An antibody Fv against a helicase associated domain

The starting design is an antibody Fv modelled against a helicase associated domain-containing protein from Microbacteriaceae.

Target sequence: MLLYEAFTELEGRTPRESTRARATLSDDERHLGEWARYQRRHEKQLNVYQHARLDVSPAFAWDIRAAAWERSFETCLAHRARTGKLPRLNGADPEEFALARWLGRQLRELQLGRLDATRGRQLEALLRR

Starting design: VH: EVQLVESGGGLIQPGGSLRLSCVVSGFELFLYDMSWIRQAPGKGLEWVSVINYDGDTDYADSVKGRFTISRDSSQNTLYLQMNSLRAEDTAVYYCARLGVDSTAWGQGTLVTVSS VL: DIQMTQSPSPLSASVGDRVTITCQASQDINKYLNWYQQKPGKAPKLLIHDASSLQAGVPSRFSGSGSGTDFTFTISSLQPEDIATYYCQQLYNTRVTFGGGTKVEIK

Predicted starting complex, target first:
Amino acid sequence: MLLYEAFTELEGRTPRESTRARATLSDDERHLGEWARYQRRHEKQLNVYQHARLDVSPAFAWDIRAAAWERSFETCLAHRARTGKLPRLNGADPEEFALARWLGRQLRELQLGRLDATRGRQLEALLRR
Amino acid sequence: EVQLVESGGGLIQPGGSLRLSCVVSGFELFLYDMSWIRQAPGKGLEWVSVINYDGDTDYADSVKGRFTISRDSSQNTLYLQMNSLRAEDTAVYYCARLGVDSTAWGQGTLVTVSS
Amino acid sequence: DIQMTQSPSPLSASVGDRVTITCQASQDINKYLNWYQQKPGKAPKLLIHDASSLQAGVPSRFSGSGSGTDFTFTISSLQPEDIATYYCQQLYNTRVTFGGGTKVEIK
């Protein structure tokens, strides 16, 4: 845990977890990535203290996809707070453009019933303003 | 099944007005950017207008000030109000959902502007 | 607005030929270019999004490539049912624009 957090703070990113590119990683980074994958695979075998420690870590995420979704959603909220509008397809602003494409896909997933209820409510509230 | 059905086209004299409707079924139109695209007889596709999922609108320069895009959630319907019509507005008008990796189009409705 | 220049127009080819259509954008649009097929009396149908990503159900003889300003659409072996007009379209901003179209005909 401490080494994982230290790496993340020092490098500004989490340790890489790719099994395909493992031979290109330093020994330290490879071991940290393997440790993170191991914790996720063995979540049910952790005691209450170990689980709580991972839960509150600023670096570790149980579900990397869920954490990425939440970051993108929060970025949409921040964009609206700054500009008064949701992100648009604006190629001149690559960050806004990428966020608008992400949002467009999420709204389609909402329509198709492919989002859980919490995410659906978040997106509906985002549009409601 | 996703369907978009345009109506309201017809023959009109220059300077006249028409309102096109696009009734949508199979999806909630307010979750998407919705567009009007037109095609003059024997010509290519031309974007006319968009209404974004947050309700903001934009128009091609050739129609700005004369055309107004709008939508009605209770009827799941997209509209195009066309005023001060000109001969060059003669086209088939399509209602379209232009998504990043998917699209849906109506069958089109013909608007003919002629003396 | 972003101008899209498409060539050739028209194009005549025989069944089984390789058909190539090009599209040039007036500015860098990255990969954010779509290809449509339109048959007479019908609405356009999306074949390819993001320059090279085939839509589900689209035959593998259709392909696209390119980035930046220059894009290519290819039918590897023209079939009779591929007679149509093909359009490129940018989705780099909400003010979408289309190429002028390429009508593909059988000789």
């Amino acid at each position: 845990m401490l080494l994982y957090e230290a790496f993340t703070e020092l490098e500004g990113r989490t340790p890489r977890e790719s099994t395909r590119a493992r031979a290109t990683l330093s020994d330290d980074e490879r071991h940290l990535g393997e440790w993170a994958r191991y914790q996720r695979r063995h979540e049910k075998q952790l005691n209450v203290y170990q689980h709580a420690r991972l839960d509150v870590s600023p670096a570790f995420a149980w579900d990397i996809r869920a954490a990425a979704w939440e970051r993108s959603f929060e970025t949409c909220l921040a964009h609206r707070a700054r500009t008064g509008k949701l992100p648009r397809l604006n190629g001149a602003d690559p960050e806004e453009f990428a966020l608008a494409r992400w949002l467009g896909r999420q709204l389609r997933e909402l329509q198709l019933g492919r989002l859980d209820a919490t995410r659906g409510r978040q997106l509906e509230a985002l549009l409601r303003r | 099944e996703v369907q978009l059905v345009e109506s309201g086209g017809g023959l009109i004299q220059p300077g006249g007005s028409l309102r096109l409707s696009c009734v949508v079924s199979g999806f909630e139109l307010f979750l998407y950017d919705m567009s009007w695209i037109r095609q003059a007889p024997g010509k290519g596709l031309e974007w006319v207008s968009v209404i974004n999922y947050d309700g903001d609108t934009d128009y091609a320069d050739s129609v700005k000030g004369r055309f107004t895009i709008s939508r009605d959630s209770s009827q799941n319907t997209l509209y195009l109000q066309m005023n001060s019509l000109r001969a060059e507005d003669t086209a088939v008008y399509y209602c379209a959902r232009l998504g990043v990796d998917s699209t849906a189009w109506g069958q089109g409705t013909l608007v003919t502007v002629s003396s | 607005d972003i101008q899209m220049t498409q060539s050739p127009s028209p194009l005549s080819a025989s069944v089984g030929d390789r058909v190539t259509i090009t599209c040039q954008a007036s500015q860098d649009i990255n990969k954010y270019l779509n290809w449509y097929q339109q048959k007479p009396g019908k609405a356009p149908k999306l074949l390819i999004h993001d320059a090279s990503s085939l839509q589900a159900g689209v035959p593998s003889r259709f392909s696209g490539s390119g980035s930046g300003t220059d894009f290519t659409f290819t039918i590897s072996s023209l079939q009779p049912e591929d007679i149509a007009t093909y359009y490129c379209q940018q989705l780099y901003n909400t003010r979408v624009t289309f190429g002028g179209g390429t009508k593909v005909e059988i000789k």

Heavy-chain residues carry the prefix H:, light-chain residues L:, and target residues none, with numbering sequential along each chain. Every structure and binding outcome here comes from computation rather than experiment.

The Fv sits across a target loop, running from K85 to A92, and the helical surface beside it. CDR-H2 meets the basic start of the loop through H:D54 and H:D56, while H:Y53 lies against L86, L103 and L107. CDR-L3 follows the loop at L89 and G91. On the helical side, CDR-H1 gathers around Q111, CDR-H3 faces R101, R105 and R108, L:Y32 rests on F97 and R101, and L:D50 pairs with R101. Each round is compared with the reference, the best design so far, beginning with this one.

Round 1 makes the change L:Y32L in CDR-L1, where the tyrosine lies against F97 and R101. Predicted affinity falls sharply, and the change is dropped. The variant has no reliable placement on the target, so its contacts cannot be read. A flat ring can lie along both a phenylalanine and an arginine, and a branched leucine is probably a poor substitute.

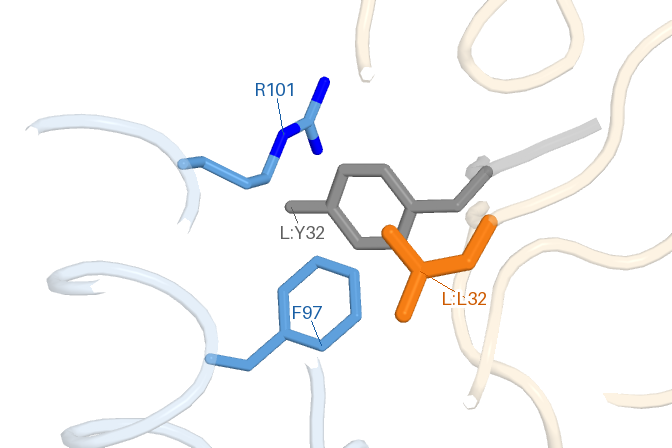
L:Y32L beside F97 and R101, with the old side chain in gray, the new one in orange and target residues in blue. These views use one predicted model apiece and draw its polar contacts as dashes; the text counts only contacts that most of the models share.

Round 2 tries L:Y92A in CDR-L3. The tyrosine packs against G91 and hydrogen bonds to its backbone through both main chain and side chain. Computed binding goes down a long way, and the tyrosine stays. Again the model settles on no dependable arrangement. Alanine could still make a main-chain bond, so the likelier loss is the side chain's cover and hydrogen bonding over the exposed glycine.

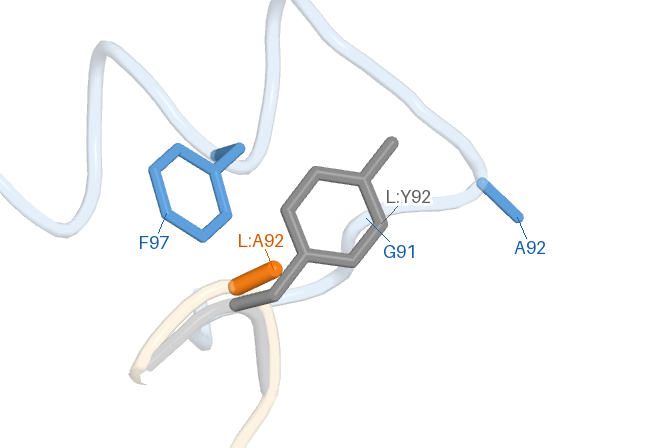
L:Y92A with G91, A92 and F97.

Round 3 combines H:L31N/L:N93W. The CDR-H1 leucine packs against Q111, while the CDR-L3 asparagine only grazes L89. The pair is predicted to bind worse, and neither change is kept. With the docking uncertain, lost hydrophobic contact at H:31 cannot be separated from possible crowding by the tryptophan.

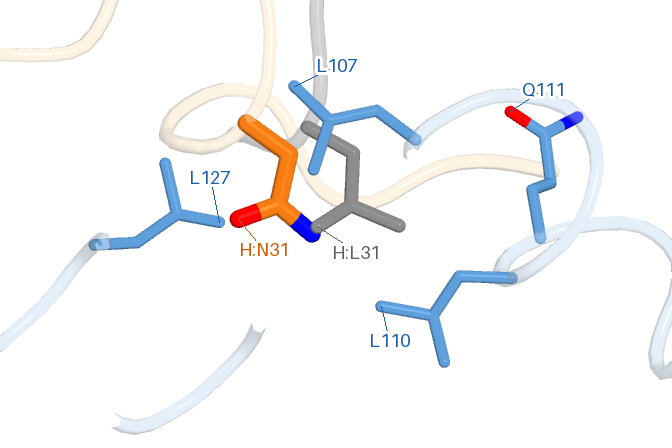
H:L31N with L107, L110, Q111 and L127.

Round 4 brings H:N52F to CDR-H2, where the asparagine scarcely reaches R88. Predicted affinity rises, and this becomes the reference. The phenylalanine packs on R88, and L:T94 gains contact with L89. In exchange, H:D56 stops packing on R88, and R108 loses its contact with H:Y32 and its salt bridge with H:D101. An aromatic face is a good partner for arginine, which plausibly outweighs those losses.

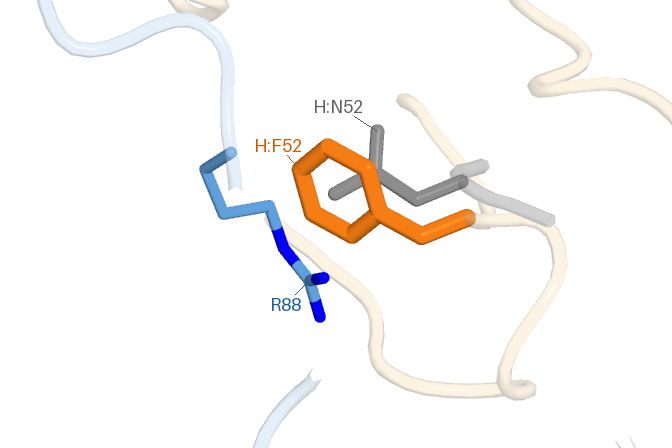
H:N52F next to R88.

Round 5 pairs L:Y32F/L:Y92I, replacing the tyrosine on F97 and R101 and the one on G91. Predicted binding is weaker, so the reference stands. L:F32 keeps both neighbors. L:I92 keeps the main-chain bond and packing at G91 and also touches F97, but it cannot make the side-chain hydrogen bond. That missing bond is a reasonable suspect, though this round alone cannot divide the cost between the changes.

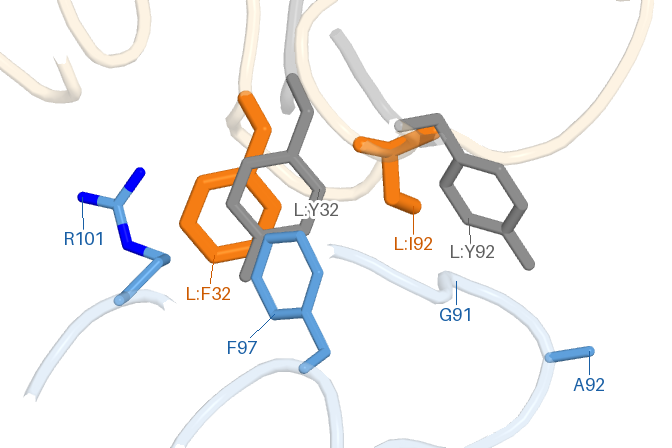
L:Y32F/L:Y92I with G91, A92, F97 and R101.

Round 6 tests H:F30L, at a CDR-H1 phenylalanine that packs on L127 in the reference. Predicted affinity is about the same, and the change is not carried forward. The leucine only brushes L127, while across the interface L:Y92 picks up F97. Close packing by this ring seems to matter little.

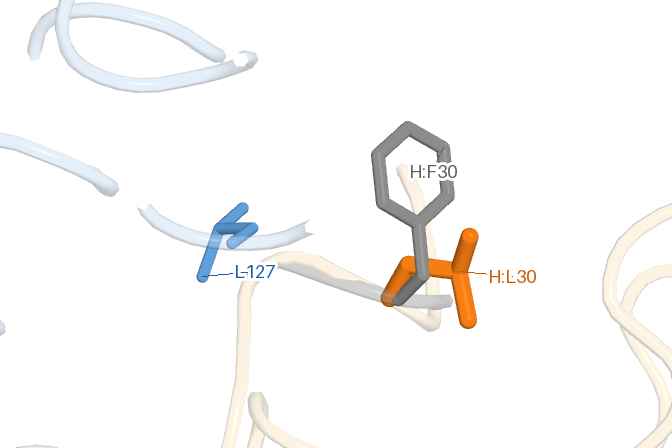
H:F30L near L127.

In round 7 the change is L:T94S. This CDR-L3 threonine packs on L89 and shares a main-chain hydrogen bond with it. Computed binding goes up, and the serine joins the reference. The hydrogen bond survives, the packing on L89 goes, and L:Y92 gains contact with F97. Removing the methyl group may let the two loops settle together more comfortably, although the contacts do not establish this.

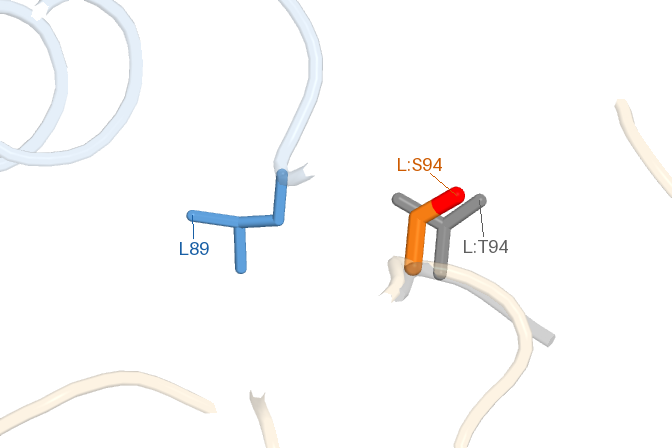
L:T94S beside L89.

Round 8 takes L:Y32F alone, again at the tyrosine lying on F97 and R101. Computed binding is essentially level, and the reference keeps its tyrosine. Phenylalanine makes the same contacts, and H:D101 regains its salt bridge with R108. The hydroxyl therefore looks dispensable, which points to L:Y92I as the likelier cause in round 5, allowing for the slightly different background.

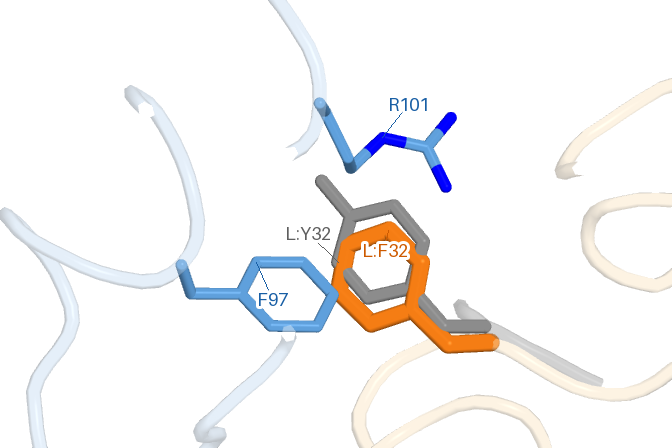
L:Y32F with F97 and R101.

Round 9 joins H:S102D/L:L91F. The CDR-H3 serine lies against R108, and the CDR-L3 leucine against L89. Predicted binding is stronger, and both changes are carried forward. H:D102 keeps the packing and adds a salt bridge to R108, while L:F91 trades L89 for F97. Nearby, L:Y92 leaves F97 and hydrogen bonds to the A92 backbone, and L:Y32 loses R101. An acid beside an arginine and a ring beside a phenylalanine both make chemical sense, but neither is tested alone, so the credit belongs to the pair.

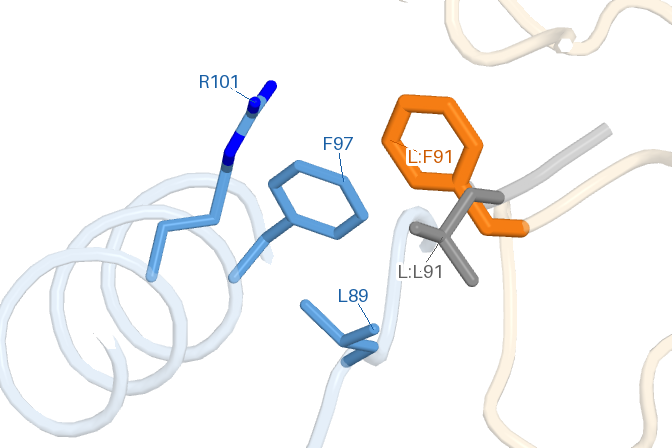
L:L91F with L89, F97 and R101.

Round 10 tries H:V100I, at the CDR-H3 valine that packs on R101. Predicted affinity hardly moves, and the valine is retained. Isoleucine rests on the same arginine, and its extra carbon apparently finds nothing new to cover.

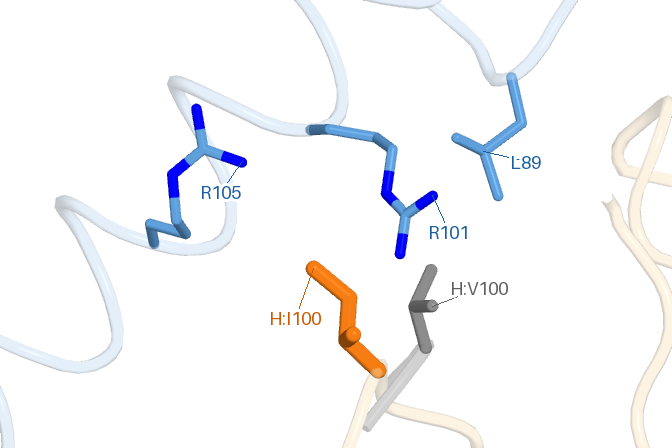
H:V100I with L89, R101 and R105.

Round 11 replaces that same valine on R101 through H:V100K. The variant is predicted to bind about as well as the reference, which stays in place. Lysine still packs on R101 but brings a like charge close to it, and H:F27 slips off Q111. Perhaps the flexible chain supplies the packing while its charged tip stays solvated. The position seems tolerant of all the side chains tried.

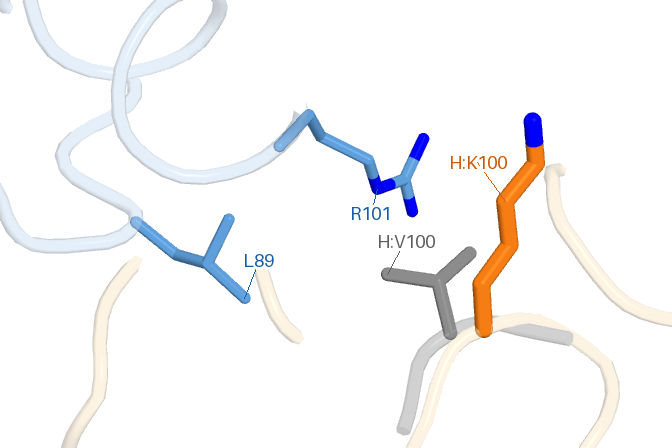
H:V100K with L89 and R101.

Round 12 returns to L:Y32L, in a reference where the tyrosine packs only on F97. Predicted affinity is much lower, and the change is discarded. Leucine still touches F97, L:Y92 gains packing on A92, and H:L31 loses L110. These modest shifts do not explain so large a drop. With rounds 1 and 8, however, the result suggests that this position needs an aromatic ring, and that merely reaching F97 is not enough.

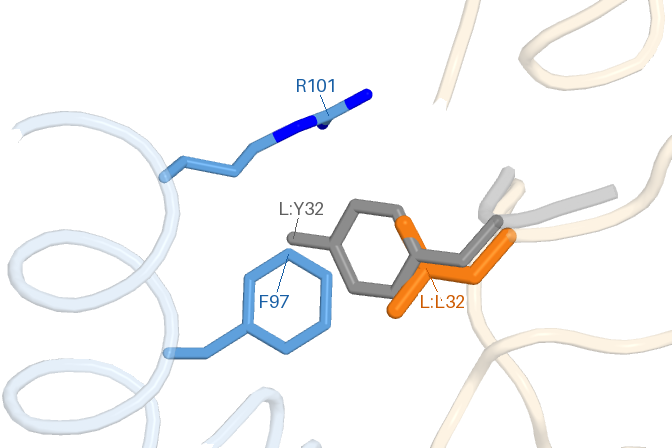
L:Y32L with F97 and R101.

Round 13 combines H:F27S/H:D54Y. The CDR-H1 phenylalanine packs on Q111. The CDR-H2 aspartate packs on L86, hydrogen bonds to its backbone and forms a salt bridge with R88. Computed binding goes down steeply, and both original residues stay. H:S27 makes only glancing contact with Q111. H:Y54 packs on R88 and hydrogen bonds to it, but gives up L86 and the charge pairing, and H:D56 stops packing on K85. Either change could contribute, though more is visibly lost at H:54.

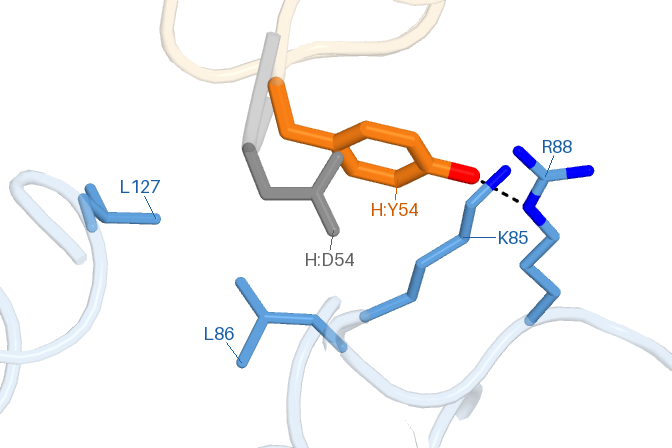
H:D54Y with K85, L86, R88 and L127.

Round 14 makes H:D56S, at the CDR-H2 aspartate that packs on K85 and forms salt bridges with K85 and R88. Predicted binding is much the same, and the reference is unchanged. Serine keeps only a hydrogen bond to R88, and H:D54 also loses its salt bridge to that arginine. These charge pairs seem to contribute little, perhaps because water competes well for them.

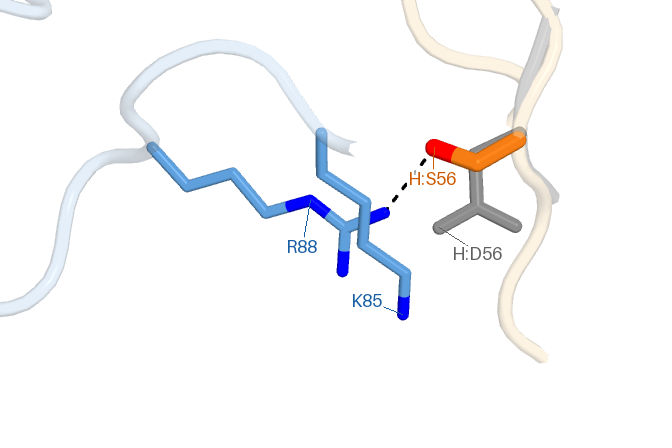
H:D56S with K85 and R88.

Round 15 tests H:D54V by itself, replacing the aspartate that engages the L86 backbone and R88. Predicted affinity falls heavily, so the aspartate remains. Valine still packs on L86 but makes neither the hydrogen bond nor the salt bridge. H:D56 also lets go of K85, and H:L31 of L110. Since the R88 salt bridge disappears at little cost in round 14, the bond to the L86 backbone is the likelier anchor. Both valine and tyrosine lose it.

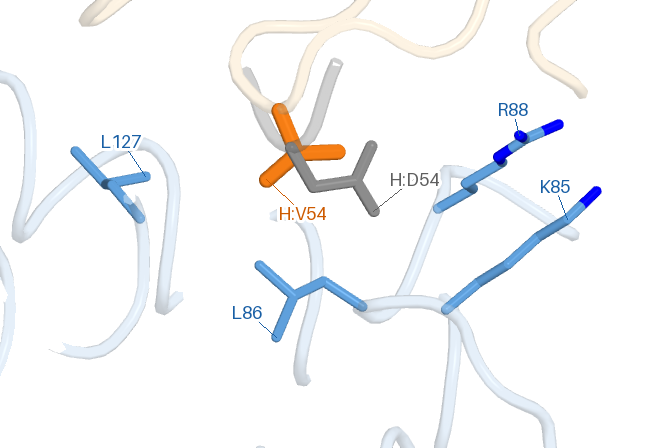
H:D54V with K85, L86, R88 and L127.

Round 16 makes H:Y53V in CDR-H2, where the tyrosine lies among L86, L103, L107 and L127. The variant is predicted to bind better and becomes the reference. Valine keeps L107 and L127 while giving up L86 and L103. The shorter reach does not itself explain the gain, but a compact hydrophobic side chain may fit these leucines with less strain than a large ring with a polar tip.

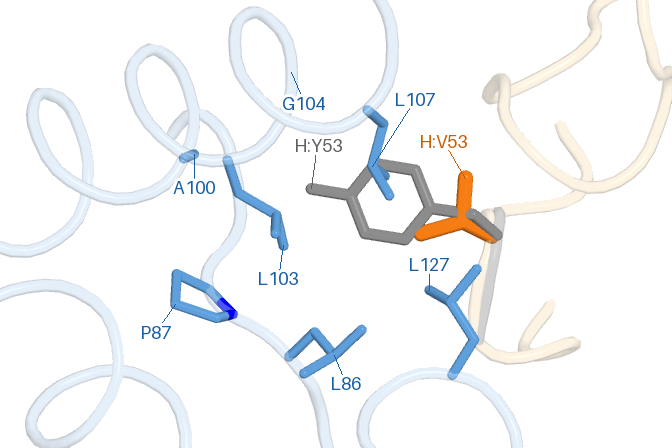
H:Y53V with L86, L103, L107 and L127.

The best design overall is this one, carrying H:N52F/H:Y53V/H:S102D/L:L91F/L:T94S. Its predicted binding is far stronger than that of the start, and its interface is modelled with confidence.

Final design: VH: EVQLVESGGGLIQPGGSLRLSCVVSGFELFLYDMSWIRQAPGKGLEWVSVIFVDGDTDYADSVKGRFTISRDSSQNTLYLQMNSLRAEDTAVYYCARLGVDDTAWGQGTLVTVSS VL: DIQMTQSPSPLSASVGDRVTITCQASQDINKYLNWYQQKPGKAPKLLIHDASSLQAGVPSRFSGSGSGTDFTFTISSLQPEDIATYYCQQFYNSRVTFGGGTKVEIK

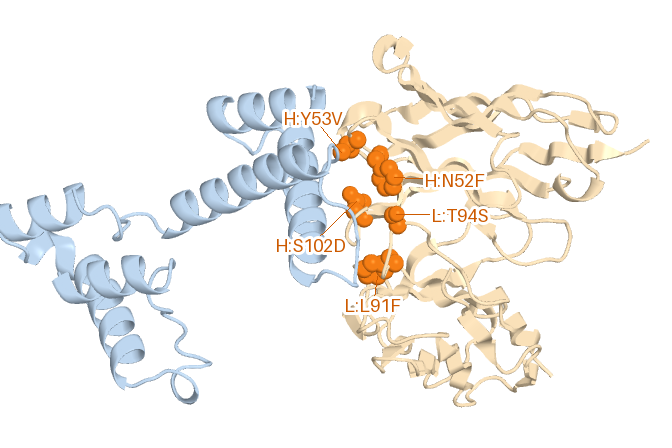
The whole final complex, with the target in pale blue, the binder in pale orange and the side chains that differ from the start as orange spheres.

The predictions favor a binder that holds the backbone of the target loop from both chains. That means aspartate at H:54 for L86, tyrosine at L:92 for G91 and A92, and a small serine at L:94 bonding to L89 through its main chain. They also favor aromatic rings at H:52 against R88 and at L:32 against F97, where tyrosine and phenylalanine do about equally well, and a compact valine at H:53 against L107 and L127. Phenylalanine at L:91 and aspartate at H:102 are favored as a pair, although in the final model H:D102 only packs on R108 and H:D101 supplies the salt bridge. CDR-H1 on L110 and Q111, and L:D50 on R101, complete the interface, with their individual worth unresolved.

The substitutions to avoid, by these predictions, are leucine at L:32, alanine and probably isoleucine at L:92, valine and probably tyrosine at H:54, and the combination H:L31N/L:N93W. H:30, H:56 and H:100 tolerate the changes tried. Although this surface is rich in arginine, the models appear to reward backbone hydrogen bonds and well-fitted side chains more consistently than charge pairing.